Single-residue swaps in a minibinder against a cyclic nucleotide-binding protein

The target is a cyclic nucleotide-binding protein from Hyphomicrobiales.

Target sequence: MLLKSEMDLLKSVPIFSGIEPSRLKLIAYTAEAVAYRPGQAICQRGQMGDAAFVLMEGEADVSIATSAGDYVVATLKRGDVVGEISILCDTPRTATVTARGSVTALRVRKDSFLQLLKQFPEISAQVMRGLAERLSRTNDELARARSAGPGAPGLQN

Starting binder sequence: SVYLYMRDWTPEQQEAFIREAAEENGPQAAITLIRLLRRQIPGDDEIDRQILRVLNRLERELAAQ

The predicted pose of the binder on its target:
């Protein structure tokens, strides 16, 4: 099958995994594989984005800028998605994403993605479900952190 | 992207790919694919213009079904 590895990758991504294969193929057929050299930015904080990215190979660091320098707050790997919120909400990138070594990512154009959402409402439902699941997980993590927060004594040896 | 592969294909191969997509996934999915591909094609050289002519013709034929 043409672009089999792109289809396998997209099926592994939670926001895409529930999408019917015939619709997922439209994403795979129109996405572009892009290579990044070590240290090259995939996304830059504060810039408006025209694409989202799915990591195919390699690892990338998510960082925020501080007065003391950049802080890596997460590492992304194959199957992780970058920049989908900024193209859905039409807002600037919220962090810088930098290739740790050589990275290949599948670039999904904003205009193509939005056209697919307009054309096939079931894709929109799957994206919304994925976002709702992330929000629910984030709320659970916050609730857990507040229960174990500064006022809760730790159990020590 | 399939567009980069289509630049290496003959017009007959380009057409066969789109018709196979229509057979497998229905004509509406093939029409959507054509529209998405058209947005990516700059149209700067003769190869691009030839691909666009194939895509435009196939869209009309599929929409007429």

All structures, and all gains, losses and unchanged outcomes, are computed rather than measured.

Round 1 makes the swap S1Y, and predicted affinity falls sharply. Ser1, at the binder's N-terminus, hydrogen-bonds to the backbone of target Tyr29 and pairs its own backbone with that of Ala31. The tyrosine variant cannot be placed reliably on the target, which suggests that a ring is too bulky where the two main chains meet.

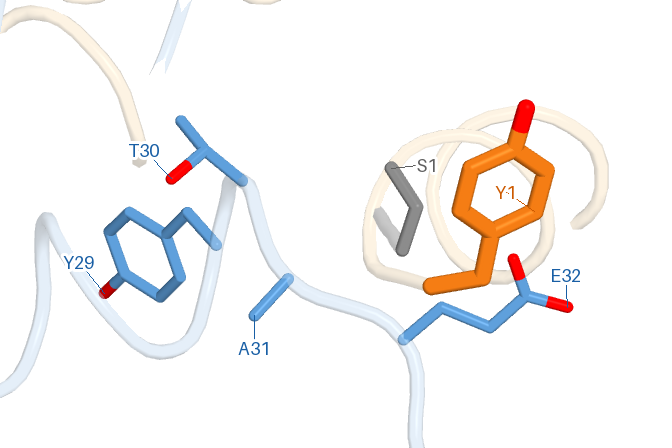
S1Y beside target Tyr29 to Glu32, with the old side chain gray, the new one orange and target residues blue. In every panel, a dashed line is a polar contact in that particular model; the text counts only contacts that most of the models share.

Round 2 tries L36I on the starting design, and the predicted effect is positive. Both side chains reach from helix 3 to target Thr30, Ser112, Gln115 and Leu116, although binder Leu37 and Gln40 stop packing against Thr30 after the swap. Isoleucine's branching may fit the patch better, but the contacts alone do not explain the gain. This variant becomes the working design.

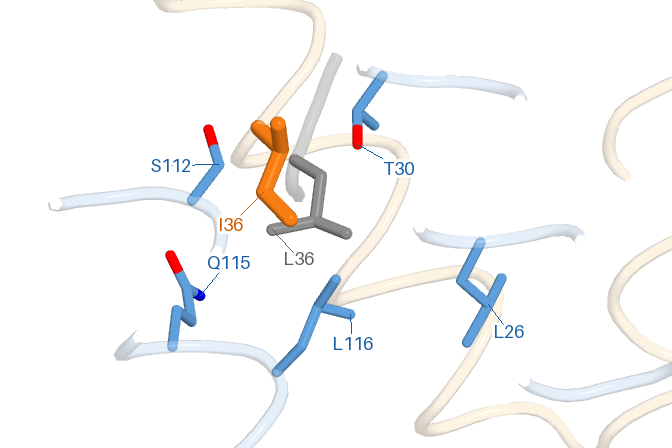
L36I among target Thr30, Ser112, Gln115 and Leu116.

The Y5V variant of round 3 is expected to be a weaker binder and is set aside. Tyr5 in helix 1 covers target Leu2 and Leu3, whereas valine only grazes Leu2, and binder Phe17 also loses that leucine. The smaller side chain probably leaves this hydrophobic patch underfilled.

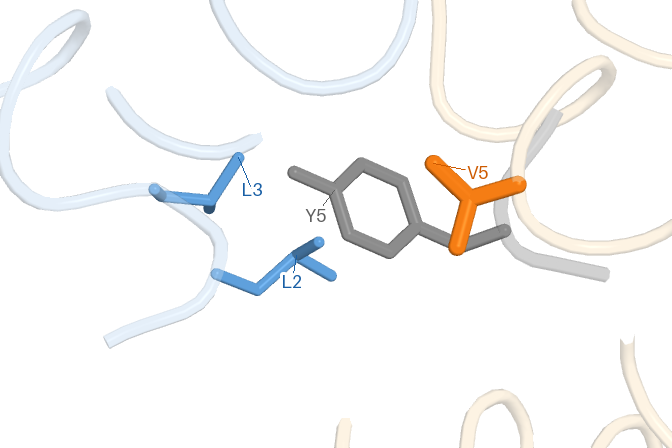
Y5V next to target Leu2 and Leu3.

With S1F in round 4, predicted affinity decreases greatly. Ser1 supplies a main-chain hydrogen bond to target Ala31, and with phenylalanine no dependable binding mode emerges. The resemblance to S1Y points to the ring, rather than tyrosine's hydroxyl, as the difficulty.

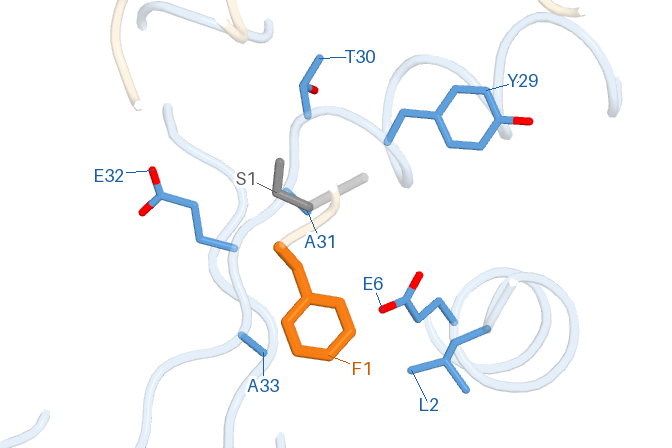
S1F near target Leu2, Glu6 and Tyr29 to Ala33.

Round 5 introduces Q28N, leaving predicted affinity about the same. Gln28 in helix 3 only brushes target Gln119 and Phe120, and asparagine keeps a light touch on Phe120. There seems to be little to lose by shortening this amide, and the working design retains Gln28.

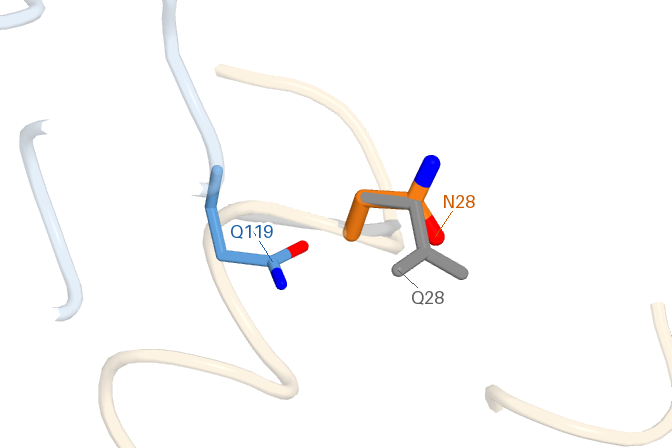
Q28N beside target Gln119.

For Q40Y in round 6, the predicted effect is negative. Gln40 in helix 3 hydrogen-bonds to the backbone of target Thr30. Tyrosine keeps such a bond and also lies against Thr30, Glu32 and Arg109, while binder Ser1 gains contact with Thr30. These added contacts do not account for the decline, and the swap is dropped.

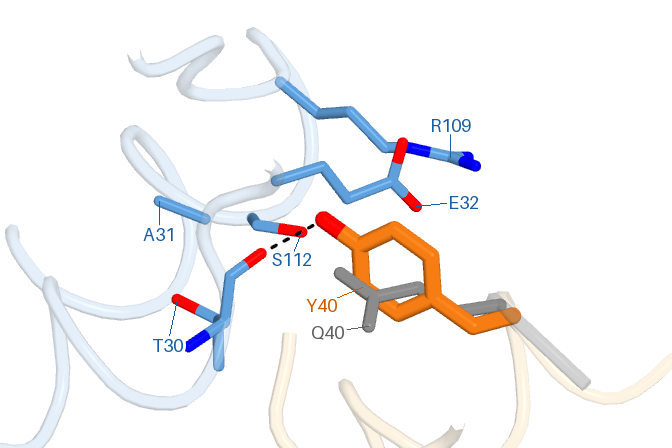
Q40Y with target Thr30, Glu32, Arg109 and Ser112.

Round 7 tests R35N, and the predicted effect is neutral. At this helix 3 position, arginine and asparagine both make only glancing contact with target Gln115, so the positive charge appears to contribute little. The swap is not carried forward.

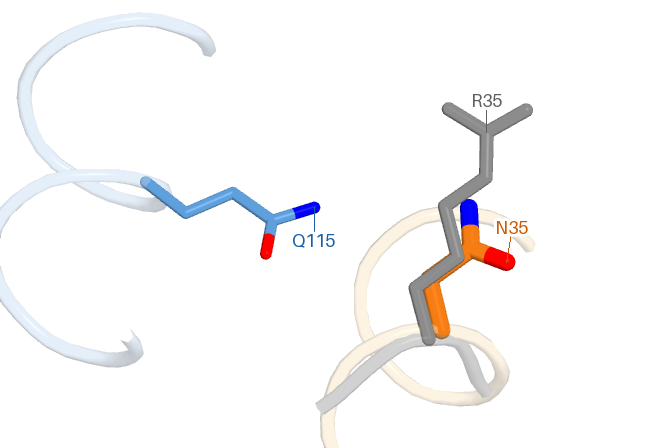
R35N opposite target Gln115.

In round 8, N25K is expected to give a much weaker binder. Asn25 in helix 2 sits against target Ser22, hydrogen-bonds to it and makes a backbone hydrogen bond with Arg23. The lysine variant has no trustworthy placement. A long cation probably cannot reproduce these short polar contacts, and target Arg23 and Lys25 may repel it.

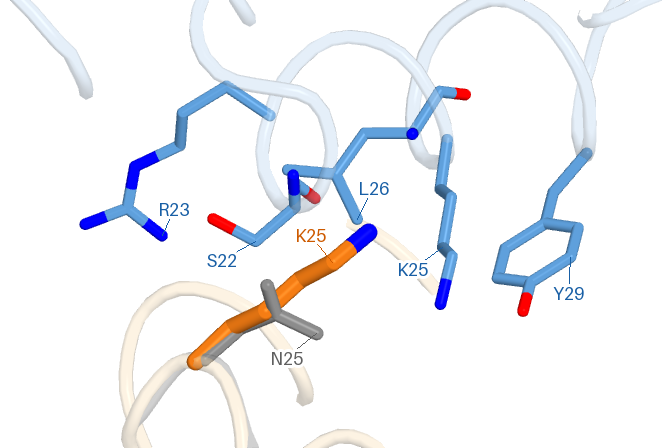
N25K laid onto the earlier design's pose, near target Ser22, Arg23 and Lys25.

Round 9 makes I36V, and predicted affinity falls steeply. Valine still meets target Thr30, Ser112 and Gln115 but no longer reaches Leu116. Binder Arg39 also loses its salt bridge to target Asp111, although binder Gln28 gains a hydrogen bond to Gln119. Leucine and isoleucine both reach Leu116, so their extra carbon seems important, and Ile36 stays.

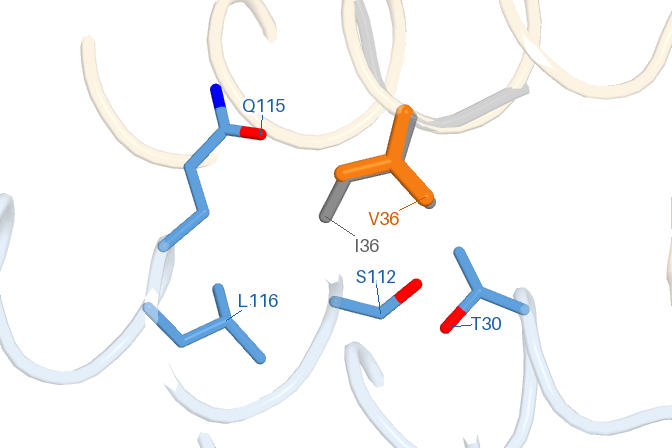
I36V among target Thr30, Ser112, Gln115 and Leu116.

After Q40I in round 10, predicted affinity is essentially unchanged. Isoleucine trades the hydrogen bond to the target's Thr30 backbone for packing against Thr30 and Arg109, and binder Thr32 loses contact with target Phe120. Gains and losses may cancel for this side chain, which is more compact than tyrosine. Gln40 is kept.

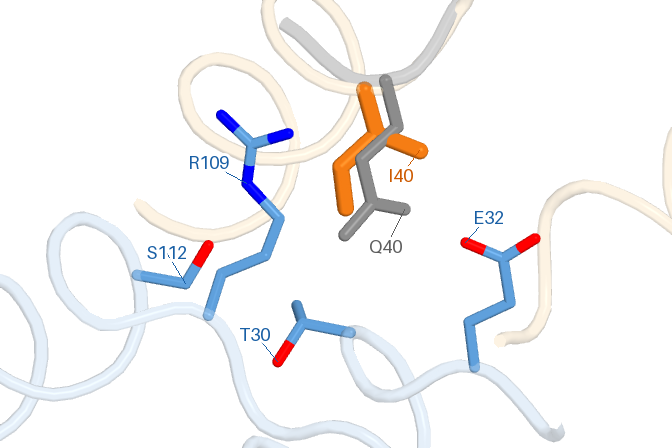
Q40I with target Thr30, Glu32, Arg109 and Ser112.

Round 11 brings R35Q, and predicted affinity rises. Where arginine only skims target Gln115, glutamine forms a hydrogen bond with it. Since the shorter asparagine makes no such bond and no difference, the gain probably depends on an amide with enough reach. R35Q joins L36I in the working design.

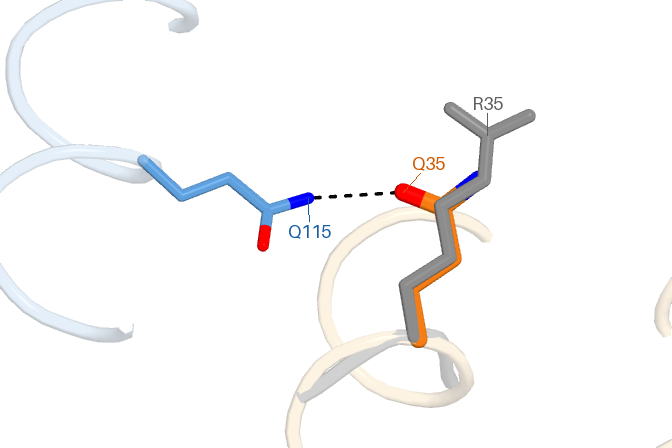
R35Q opposite target Gln115.

S1H, in round 12, has a strongly negative predicted effect. In the working design, Ser1 both touches target Glu32 and bonds to the Ala31 main chain. Histidine keeps only the Glu32 contact, perhaps because its ring pushes the two backbones apart.

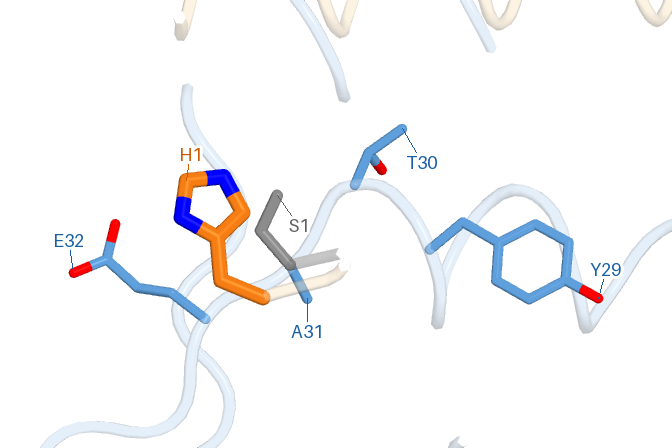
S1H beside target Tyr29 to Glu32.

Round 13 tests F17Y, and predicted affinity decreases markedly. Phe17 in helix 2 nestles against target Leu2 and Tyr29, and with tyrosine the arrangement of the complex becomes uncertain. The added hydroxyl may find neither room nor a hydrogen-bond partner in this hydrophobic cluster.

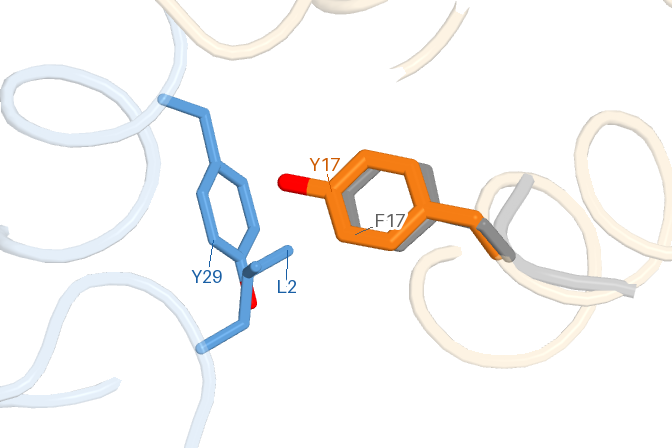
F17Y laid onto the earlier design's pose, with target Leu2 and Tyr29.

Round 14 repeats S1F, now alongside Gln35, and the variant is expected to be a far weaker binder. This time the backbone bond to target Ala31 survives, but the Glu32 contact goes and binder Trp9 parts from target Leu2. New contacts from binder Thr32 to Gln119 and from Ile36 to Gln115 do not compensate. A ring here seems disruptive even when the backbones stay paired.

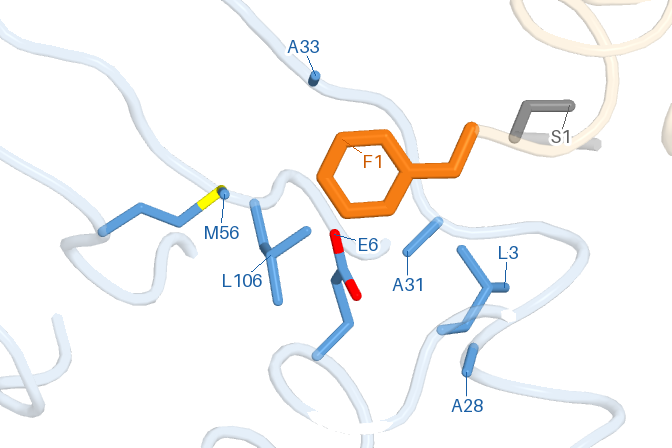
S1F near target Leu3, Ala31, Met56 and Leu106.

With V2Y in round 15, predicted affinity falls a long way. Like Val2 in helix 1, tyrosine rests on target Tyr29 and shares a backbone hydrogen bond with it. However, binder Tyr5 loses target Leu3, and binder Trp9 and Phe17 both lose Leu2. The larger residue apparently keeps its own contacts while displacing its neighbours.

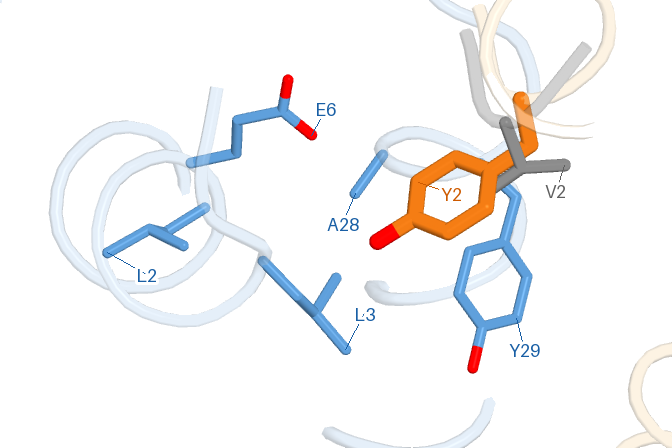
V2Y with target Leu2, Leu3 and Tyr29.

Round 16 introduces E24Y, whose predicted effect is large and negative. Glu24 in helix 2 forms a salt bridge with target Lys25, and the variant yields no well-defined complex. Loss of the charge pair is a likely cause, though added bulk may also matter.

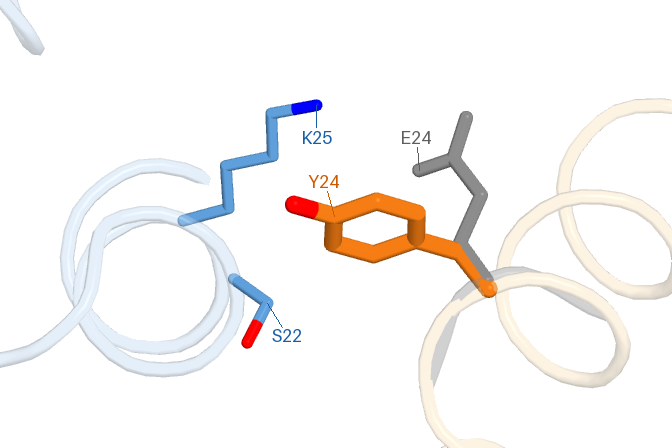
E24Y laid onto the earlier design's pose, beside target Ser22 and Lys25.

In round 17, L33F is expected to make a much weaker binder. Leu33 in helix 3 lies against target Tyr29, and with phenylalanine the binder's position is unresolved. The site is probably too snug for a rigid ring. The working design still carries only L36I+R35Q.

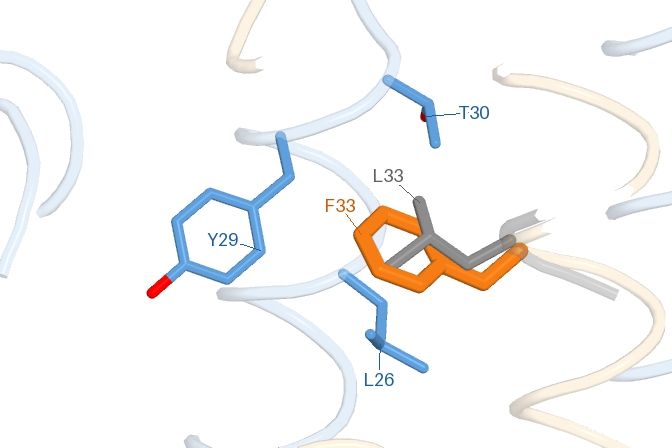
L33F among target Leu26, Tyr29 and Thr30.

Round 18 makes A29G, and predicted affinity increases. Ala29 in helix 3 presses on target Phe120, whereas glycine lightly touches Leu26, Gln119 and Phe120. Binder Asn25 now meets target Leu26 and bonds to Arg23 through its side chain instead of its backbone, and binder Thr32 gains Gln119. Removing the methyl group may let these neighbours settle closer, outweighing glycine's usual cost in a helix. The swap is kept.

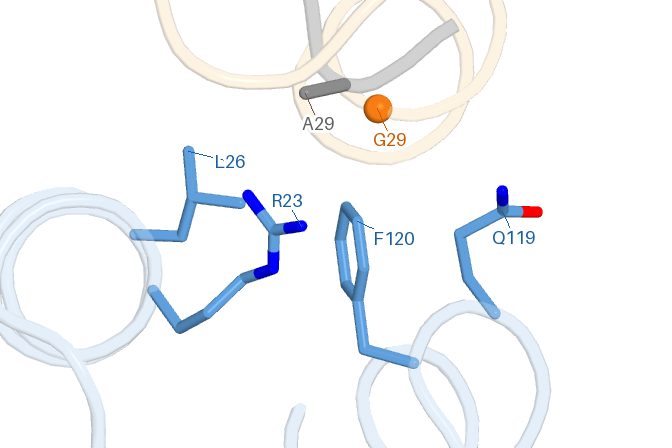
A29G near target Arg23, Leu26, Gln119 and Phe120.

The best design overall is A29G+R35Q+L36I, which is expected to be a far stronger binder than the start.

Final binder sequence: SVYLYMRDWTPEQQEAFIREAAEENGPQGAITLIQILRRQIPGDDEIDRQILRVLNRLERELAAQ

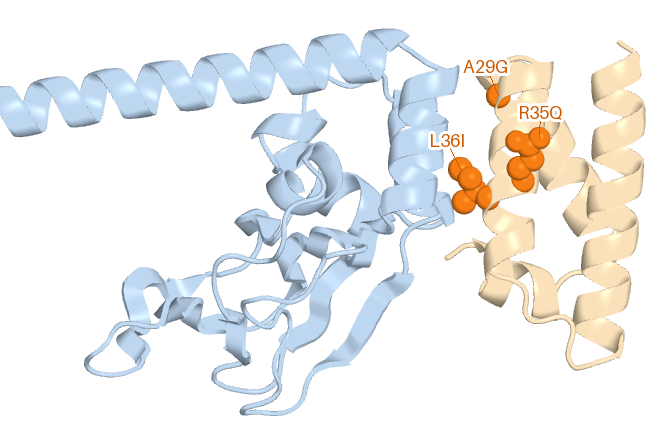
The final complex, with the target pale blue, the binder pale orange and the A29G+R35Q+L36I positions as orange spheres.

The predictions favor a binder that covers target Leu2, Leu3, Leu26 and Tyr29 with closely fitted hydrophobic side chains: aromatic Tyr5, Trp9 and Phe17, and aliphatic Val2 and Leu33. Small residues suit binder positions 1 and 2, where the backbone pairs with target Ala31 and Tyr29. Along helix 3, the preferred residues are glycine at 29, glutamine at 35 to reach target Gln115, and isoleucine at 36 to span Thr30 to Leu116. Polar contacts complete the modelled interface, with binder Glu24 and Arg39 paired to target Lys25 and Asp111, and binder Asn25 beside Ser22 and Arg23.

Asparagine at binder position 28 and isoleucine at 40 are tolerated without predicted gain. The predictions disfavor shrinking positions 5 or 36 to valine, placing lysine at 25, adding a hydroxyl to Phe17, and introducing aromatic rings at 1, 2, 24, 33 or 40.